# Fitting a nanobody to a charged face of thioredoxin

This site on thioredoxin from Terrisporobacter sp. mixes exposed tyrosines with acidic and basic side chains, spread over helices, loops and a strand. A binder has to cover the nonpolar patches without stripping water from charges it cannot pair. All structures and changes in binding described here were computed, not measured.

Target: MAKILNDSEFYRGIKDVDKLTVIDFFAVWCGPCKMLTPIFESLSKEMITEVTFGKIDIDRSFEIAEAYEIVSVPTMVMFRNGVEVDRIVGFVPKDQIKSKIKAHL

Starting nanobody: QVQLVESGGGLVQPRGSLRLSCAASGFTGRILSMSWYRQAPGKEREMVSTIFILIGLTNYSDSVKGRFTISRDNAKNTVYLHMNSLKPEDTAVYYCNALSRYENPWGQGTQVTVSS

Here is the predicted structure of the unmutated complex.
């Protein structure tokens, strides 16, 4: 299950990590975010050995969301070695998410 | 171009103090965090302290809590490591690391030697 991270866990989860990390920036009031949740969970189980998955609630981690210029939800941001390497803005089908992730493996 | 320059290392007696500096330049975006790591001979590099600039959070390894303090100068993009009560076990090369959205550079390191 992809964990909802606090600020400290987020920074520790991306810093010094060579493994690709995908963070779903979401809000509890967001309908499309709710639709993405089961897809994100499915991917997290399918790709557990290759990719680390986590979630950030933008209302709880406002400064992190601002630092990564999250202007709409959901937004999935991909990290390698602490830096952003790609992102997906808005809801997209599972196959598109998986293809984007695989391009960075 | 992105650079991190460490300074302030040297030879110091046990229970002594030292202040390391790391000056950052050439970043194209906000610096999100700055960190100190250290590596003793024959050991793996380890985190010493991190300051998460935008959220005002500091973090310390258990081995340095209460003895070391990380701080920053907002005007200069410079981070300091104030090291007090130094022990021979603190002998290492100390590296500065910075994180922005797209960049995660390392400095070249500064040697700290605590004599026995």
């Amino acid at each position: 299950m992809a964990k909802i991270l606090n600020d400290s866990e987020f920074y520790r989860g991306i810093k010094d990590v060579d493994k690709l990390t995908v963070i779903d920036f979401f809000a509890v009031w967001c309908g499309p975010c709710k639709m993405l949740t089961p897809i994100f969970e499915s991917l997290s189980k399918e790709m557990i050995t290759e990719v680390t998955f986590g979630k950030i609630d933008i209302d709880r981690s406002f400064e992190i969301a601002e630092a990564y210029e999250i202007v709409s939800v959901p937004t999935m941001v991909m990290f390698r070695n602490g830096v952003e390497v790609d992102r997906i803005v808005g809801f997209v089908p599972k196959d598109q998410i998986k293809s984007k992730i695989k391009a960075h493996l | 171009q992105v650079q991190l320059v460490e300074s302030g290392g040297g030879l110091v007696q046990p229970r002594g103090s030292l202040r390391l500096s790391c000056a950052a330049s050439g970043f194209t975006g906000r610096i999100l965090s700055m960190s100190w790591y250290r590596q003793a001979p024959g050991k793996e590099r380890e985190m010493v302290s991190t300051i998460f600039i935008l959220i005002g959070l500091t973090n310390y390894s258990d081995s340095v809590k209460g003895r070391f303090t990380i701080s920053r100068d907002n005007a200069k993009n410079t981070v300091y490591l104030h090291m007090n009560s130094l022990k021979p076990e603190d002998t290492a090369v100390y590296y500065c690391n910075a994180l922005s959205r797209y960049e995660n550079p390392w400095g070249q390191g500064t040697q700290v030697t605590v004599s026995s």

Numbering is sequential along each chain, not by an antibody scheme. Each trial was made on the baseline, the best design up to that point.

## CDR3 at the target's strand

The first trial was R101N. The binder's Arg101 lay against target Tyr68 and Glu84, formed salt bridges with Glu69 and Glu84, and made a backbone hydrogen bond with Glu84, though it also sat near the target's positive Arg87. Versus the baseline, the variant was predicted to bind worse. It had no reliable pose, but a short, neutral asparagine presumably could not replace those salt bridges.

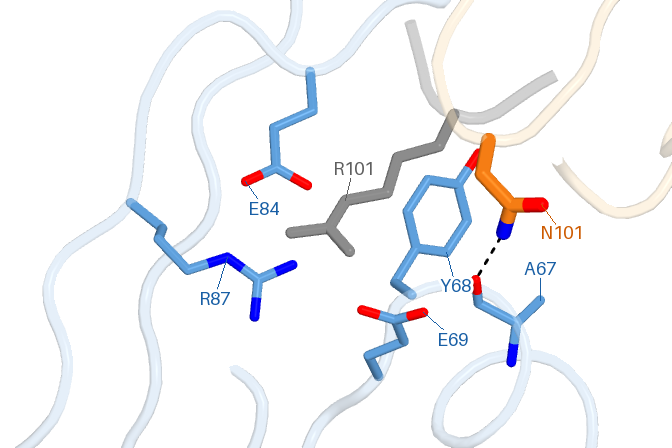
R101N near target Tyr68, Glu69 and Glu84, with the old side chain gray, the new one orange and target residues blue. The close-ups each come from a single predicted structure, whose polar contacts are dashed; only those that persist from model to model count as bonds in the text.

Y102F removed the hydroxyl from the neighboring ring, which rested on target Glu84. The prediction was a tighter binder, and the swap entered the baseline. Phenylalanine kept the same contact, suggesting that the ring was the useful part and the hydroxyl perhaps a cost to desolvate.

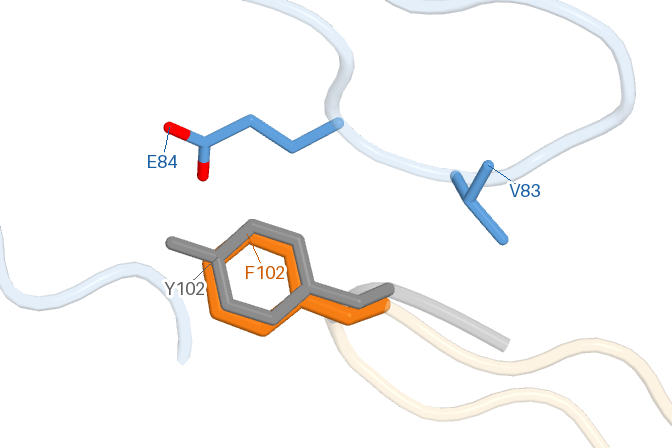
Y102F beside target Val83 and Glu84.

## The binder's face across the helices and Lys15

S35L enlarged a CDR1 serine that only grazed target Lys15. In the model, it seemed to diminish affinity sharply. No dependable pose emerged; there may be too little room here for leucine.

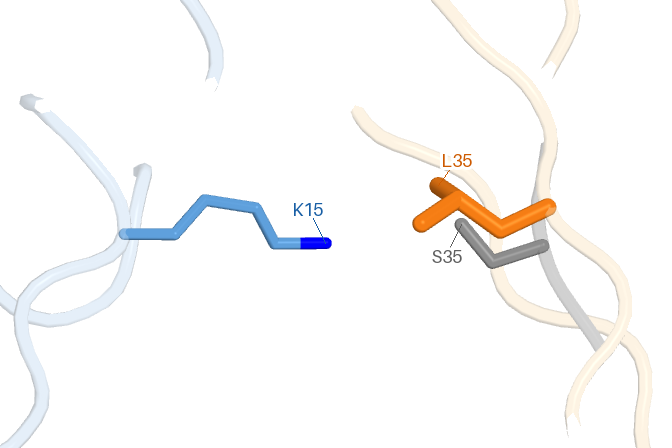
S35L beside target Lys15.

R30Q and N59Q came together. The binder's Arg30 formed a salt bridge with target Glu66, while its Asn59 brushed target Arg12. The complex was predicted to form much less readily. Losing the charge pair is a plausible cause, but with the pose uncertain, the two swaps could not be separated.

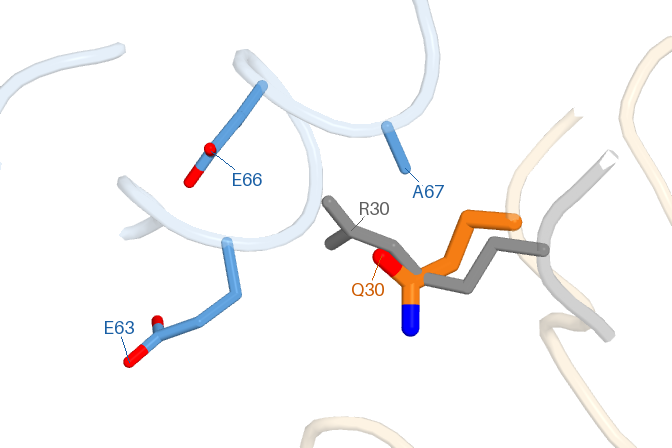
R30Q near target Glu63, Glu66 and Ala67.

L32I, N97S and L99F replaced residues that, respectively, leaned on target Tyr68, hydrogen-bonded to Lys15 and covered Gly82. The variant's predicted binding fell far below the baseline's. It could not be placed with confidence, and altered branching, shorter reach or added bulk could each have been responsible.

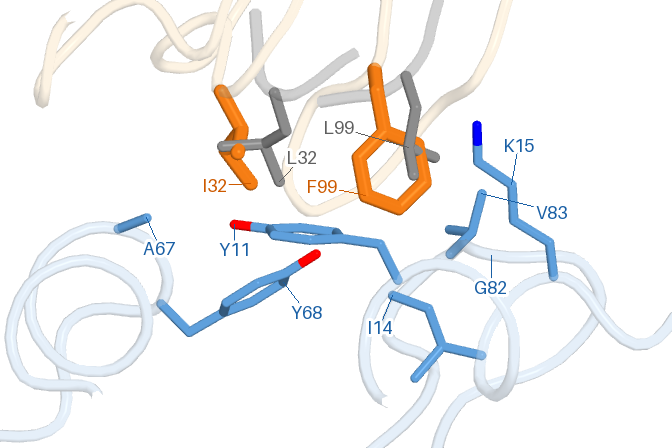
L99F and L32I among target Tyr11, Lys15, Tyr68 and Gly82.

L54R changed a CDR2 leucine that skimmed target Tyr11, Glu63 and Ala67, and N97T changed the asparagine bonded to target Lys15. The interface was expected to become weaker. The nanobody took a different pose, with its Arg54 forming a salt bridge to target Glu66 and its Thr97 making no lasting contact. The new charge pair apparently did not repay the rearrangement.

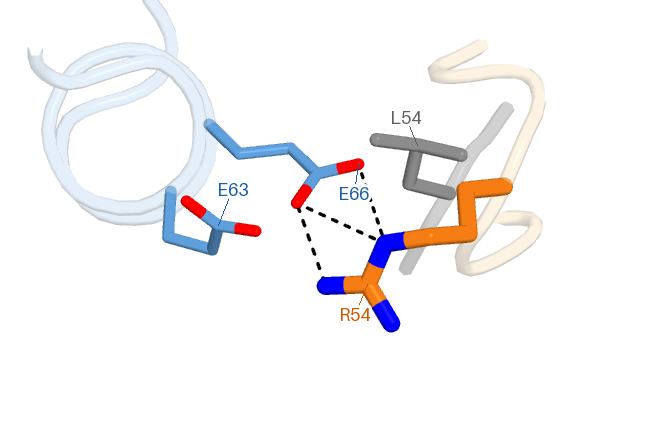
L54R near target Glu63 and Glu66, with the old binder laid onto the new pose.

L54D put an acid at that same lightly touching position, alongside L99I at the leucine over target Gly82. Versus the baseline, the pair was predicted to bind better, and both were kept. The binder's Asp54 still made only glancing contacts, but its Ile99 now reached target Lys15 as well as Gly82. Its Arg30 also settled against target Ala67, and its Tyr37 gained a hydrogen bond to Lys15. The fit may have improved overall, though neither swap can claim that alone.

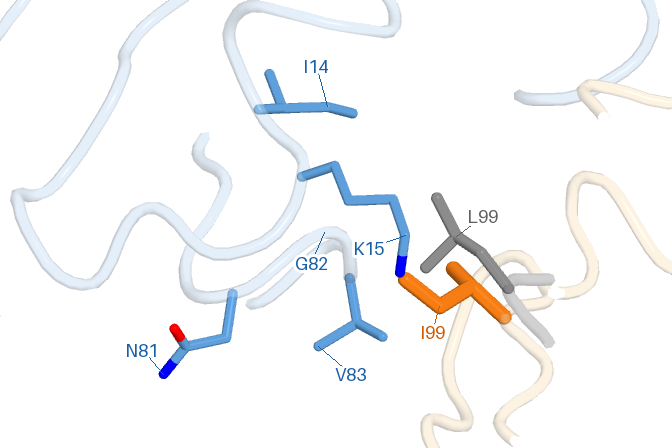
L99I near target Ile14, Lys15 and Gly82.

## The CDR loops around the site

I55R, F102A and N104S altered an isoleucine on target Asp7 and Tyr11, the ring on Glu84, and an asparagine hydrogen-bonded to the backbone of Asn81. The prediction was a much looser binder. No convincing pose was found; disturbing both ends of the interface at once probably removed too much support.

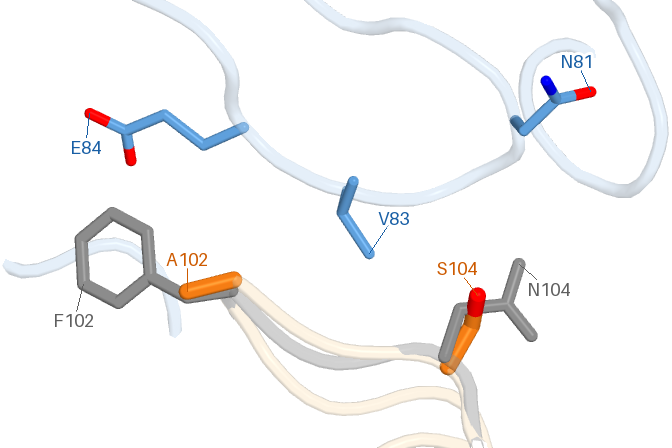
N104S and F102A near target Asn81, Val83 and Glu84, with the variant laid onto the earlier pose.

R30L and R101W made two arginines hydrophobic. The binder's Arg30 engaged target Glu66, Ala67 and the Glu63 backbone, while its Arg101 bridged to Glu69 and Glu84. Modelled affinity seemed to drop steeply. The pose was unresolved, but neither replacement could have supplied a countercharge for those glutamates.

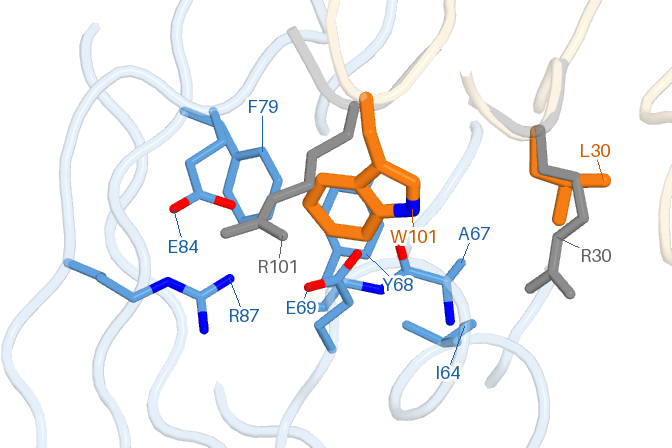
R101W and R30L near target Ala67, Tyr68, Glu69 and Glu84, with the variant laid onto the earlier pose.

N59E and N104L replaced the asparagines that brushed target Arg12 and bonded to the Asn81 backbone. The complex was expected to form far less readily. The binder's Glu59 did make a salt bridge with target Arg12, but its Leu104 merely rested on Asn81, and its Tyr37 lost hydrogen bonds to both Lys15 and Asp16. One probably exposed charge pair seems to have been poor compensation.

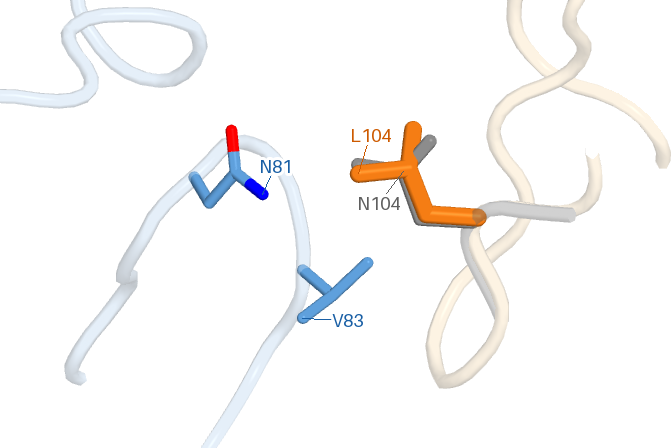
N104L beside target Asn81 and Val83.

## The patch around Tyr11 and Lys15

F52L removed a ring lying on target Tyr11 and Lys15, while N97Y put one in place of the asparagine bonded to Lys15. Predicted binding trailed the baseline's by a wide margin. With no trustworthy pose, lost aromatic packing and crowding near the lysine both remained possible explanations.

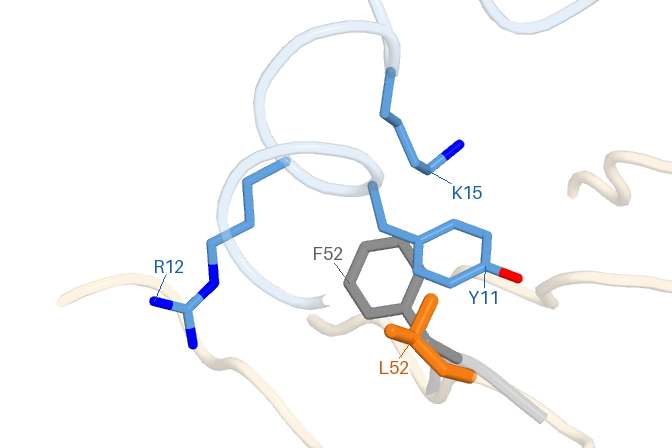
F52L near target Tyr11, Arg12 and Lys15, with the variant laid onto the earlier pose.

S33I, F52Y and N59S changed a serine grazing target Lys15, the ring on Tyr11 and Lys15, and the asparagine near Arg12. The interface was predicted to become stronger, and all three joined the baseline. The binder's Ile33 packed against target Tyr11 and Lys15, its Tyr52 extended to Arg12, and its Leu32 picked up Ala67, while Ser59 stayed marginal. Broader packing may have outweighed the costs: binder Asn97 and Ile99 lost their hold on target Lys15, and binder Asp54 came near the like-charged Glu63.

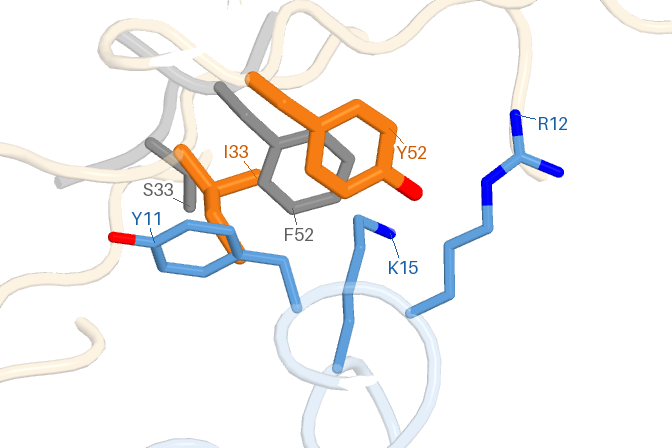
F52Y and S33I near target Tyr11, Arg12 and Lys15.

I33E then put a charge in place of the isoleucine on target Tyr11 and Lys15. Versus the baseline, it was predicted to bind far worse. The glutamate formed a salt bridge with Lys15 but left Tyr11. Although binder Ile99 regained the lysine, Thr50 lost it, and Tyr37 gave up both hydrogen bonds. The target's lysine seems better served by nonpolar cover along its stem than by a carboxylate here.

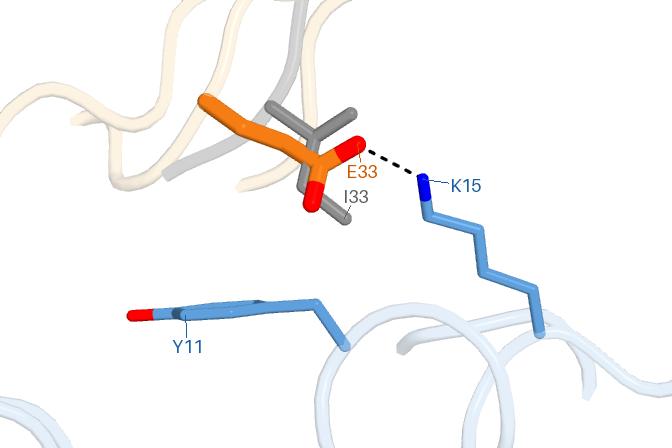
I33E beside target Tyr11 and Lys15.

I33Y tried a ring on the same two target residues, together with E103Y at a glutamate just touching target Val83. The variant was computed to be much looser. Both new tyrosines kept their predecessors' contacts, and only binder Leu32's contact with target Ala67 disappeared. The contacts do not explain so large a drop.

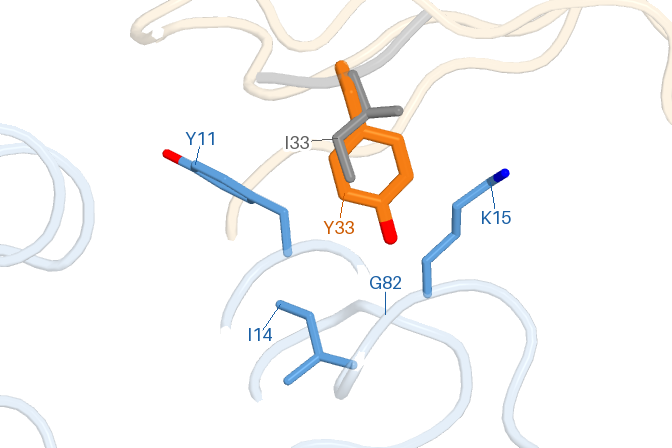
I33Y near target Tyr11, Ile14, Lys15 and Gly82.

## CDR3 and its neighbors across the interface

I31P changed a residue with no persistent target contact, and I99L restored the original leucine over target Gly82. Together they seemed to diminish predicted affinity. Leu99 added target Ile14, and binder Asn97 recovered its bond to Lys15. However, the binder's Tyr37 lost its bond to that lysine, Thr50 slipped off it, and Arg30 left target Ala67. This is consistent with isoleucine fitting better, although proline could also have reshaped CDR1.

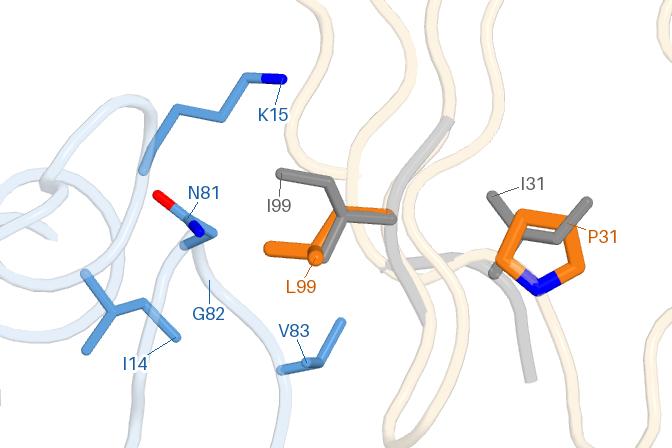
I99L and I31P, with target Ile14, Lys15 and Gly82.

E103Q neutralized the glutamate at the fringe of target Val83. The complex was predicted to form about as readily, and the baseline was retained. Glutamine made the same faint contact, so the charge probably mattered little.

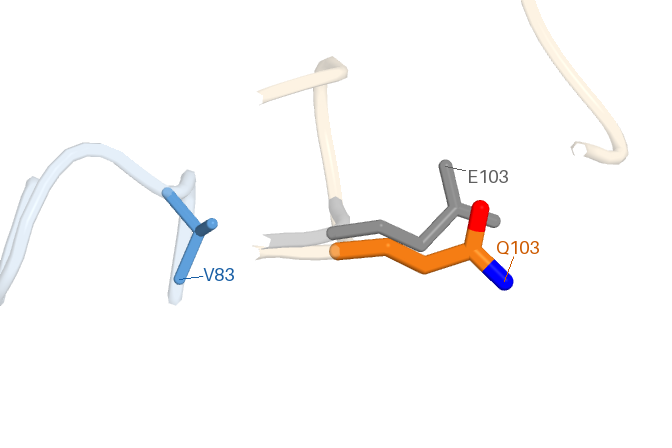
E103Q beside target Val83.

S35N and S100N enlarged serines skirting target Lys15 and Gly82/Val83, respectively, while R101K replaced the arginine bridging to Glu69 and Glu84. Predicted binding fell well short of the baseline's, and no clear pose emerged. Lysine keeps the charge but lacks arginine's flat, multipoint hydrogen-bonding group; either asparagine might also have crowded the interface.

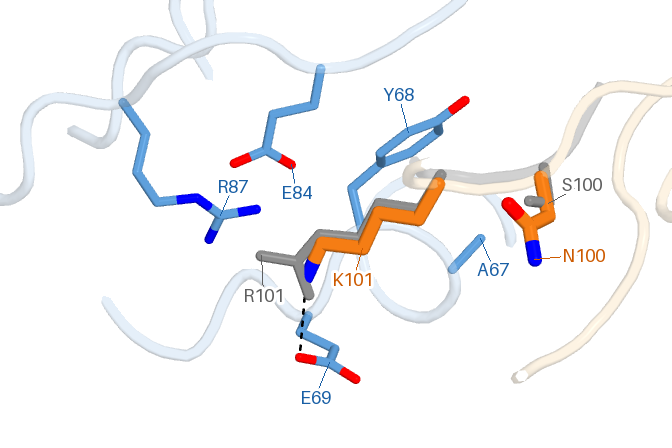
R101K and S100N, with target Tyr68, Glu69 and Glu84.

Y52R, I55V and R101M changed the ring on target Tyr11, Arg12 and Lys15, the isoleucine on Asp7, Ser8 and Tyr11, and that same bridging arginine. The interface was expected to become far weaker. The pose was again uncertain, but a positive charge facing basic residues, reduced packing and lost salt bridges could all have contributed.

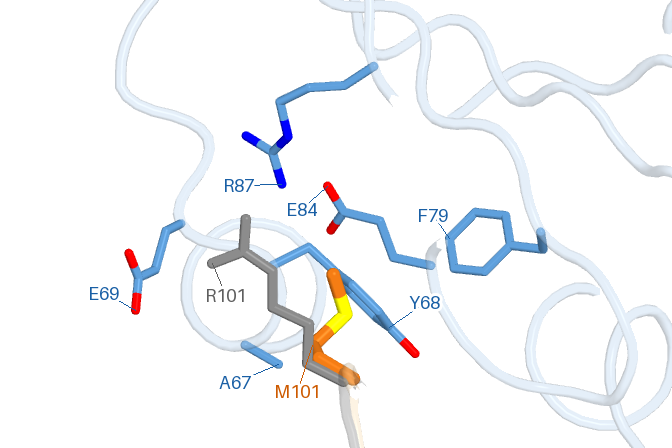
R101M near target Tyr68, Glu69 and Glu84, with the variant laid onto the earlier pose.

## What this surface asks of a binder

The best design carried S33I, F52Y, L54D, N59S, L99I and Y102F. It was predicted to bind far better than the start, with a confidently modelled interface.

Final nanobody: QVQLVESGGGLVQPRGSLRLSCAASGFTGRILIMSWYRQAPGKEREMVSTIYIDIGLTSYSDSVKGRFTISRDNAKNTVYLHMNSLKPEDTAVYYCNAISRFENPWGQGTQVTVSS

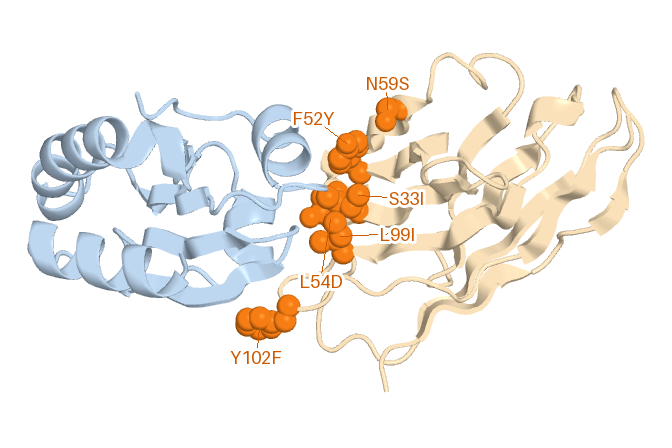
The final complex, with the target pale blue, the binder pale orange and side chains that differ from the start as orange spheres.

The predictions favor nonpolar and aromatic cover around target Tyr11 and Lys15, supplied by the binder's Ile33, Tyr52 and Ile55, with Leu32 extending it to target Ala67 and Tyr68. The binder's framework Tyr37 is best left free to hydrogen-bond with target Lys15 and Asp16, since every variant seen to lose either bond fared worse.

Across the site, they favor arginine at binder position 101, paired with target Glu69 and Glu84. Beside it, the binder's Phe102 covered Glu84, Ile99 covered Gly82, and Asn104 bonded to the Asn81 backbone. Keeping binder Arg30 also looks prudent, though it was never changed alone.

The predictions argue against bulk at binder position 35, an acid at 33, and salt bridges gained at the expense of existing packing and hydrogen bonds.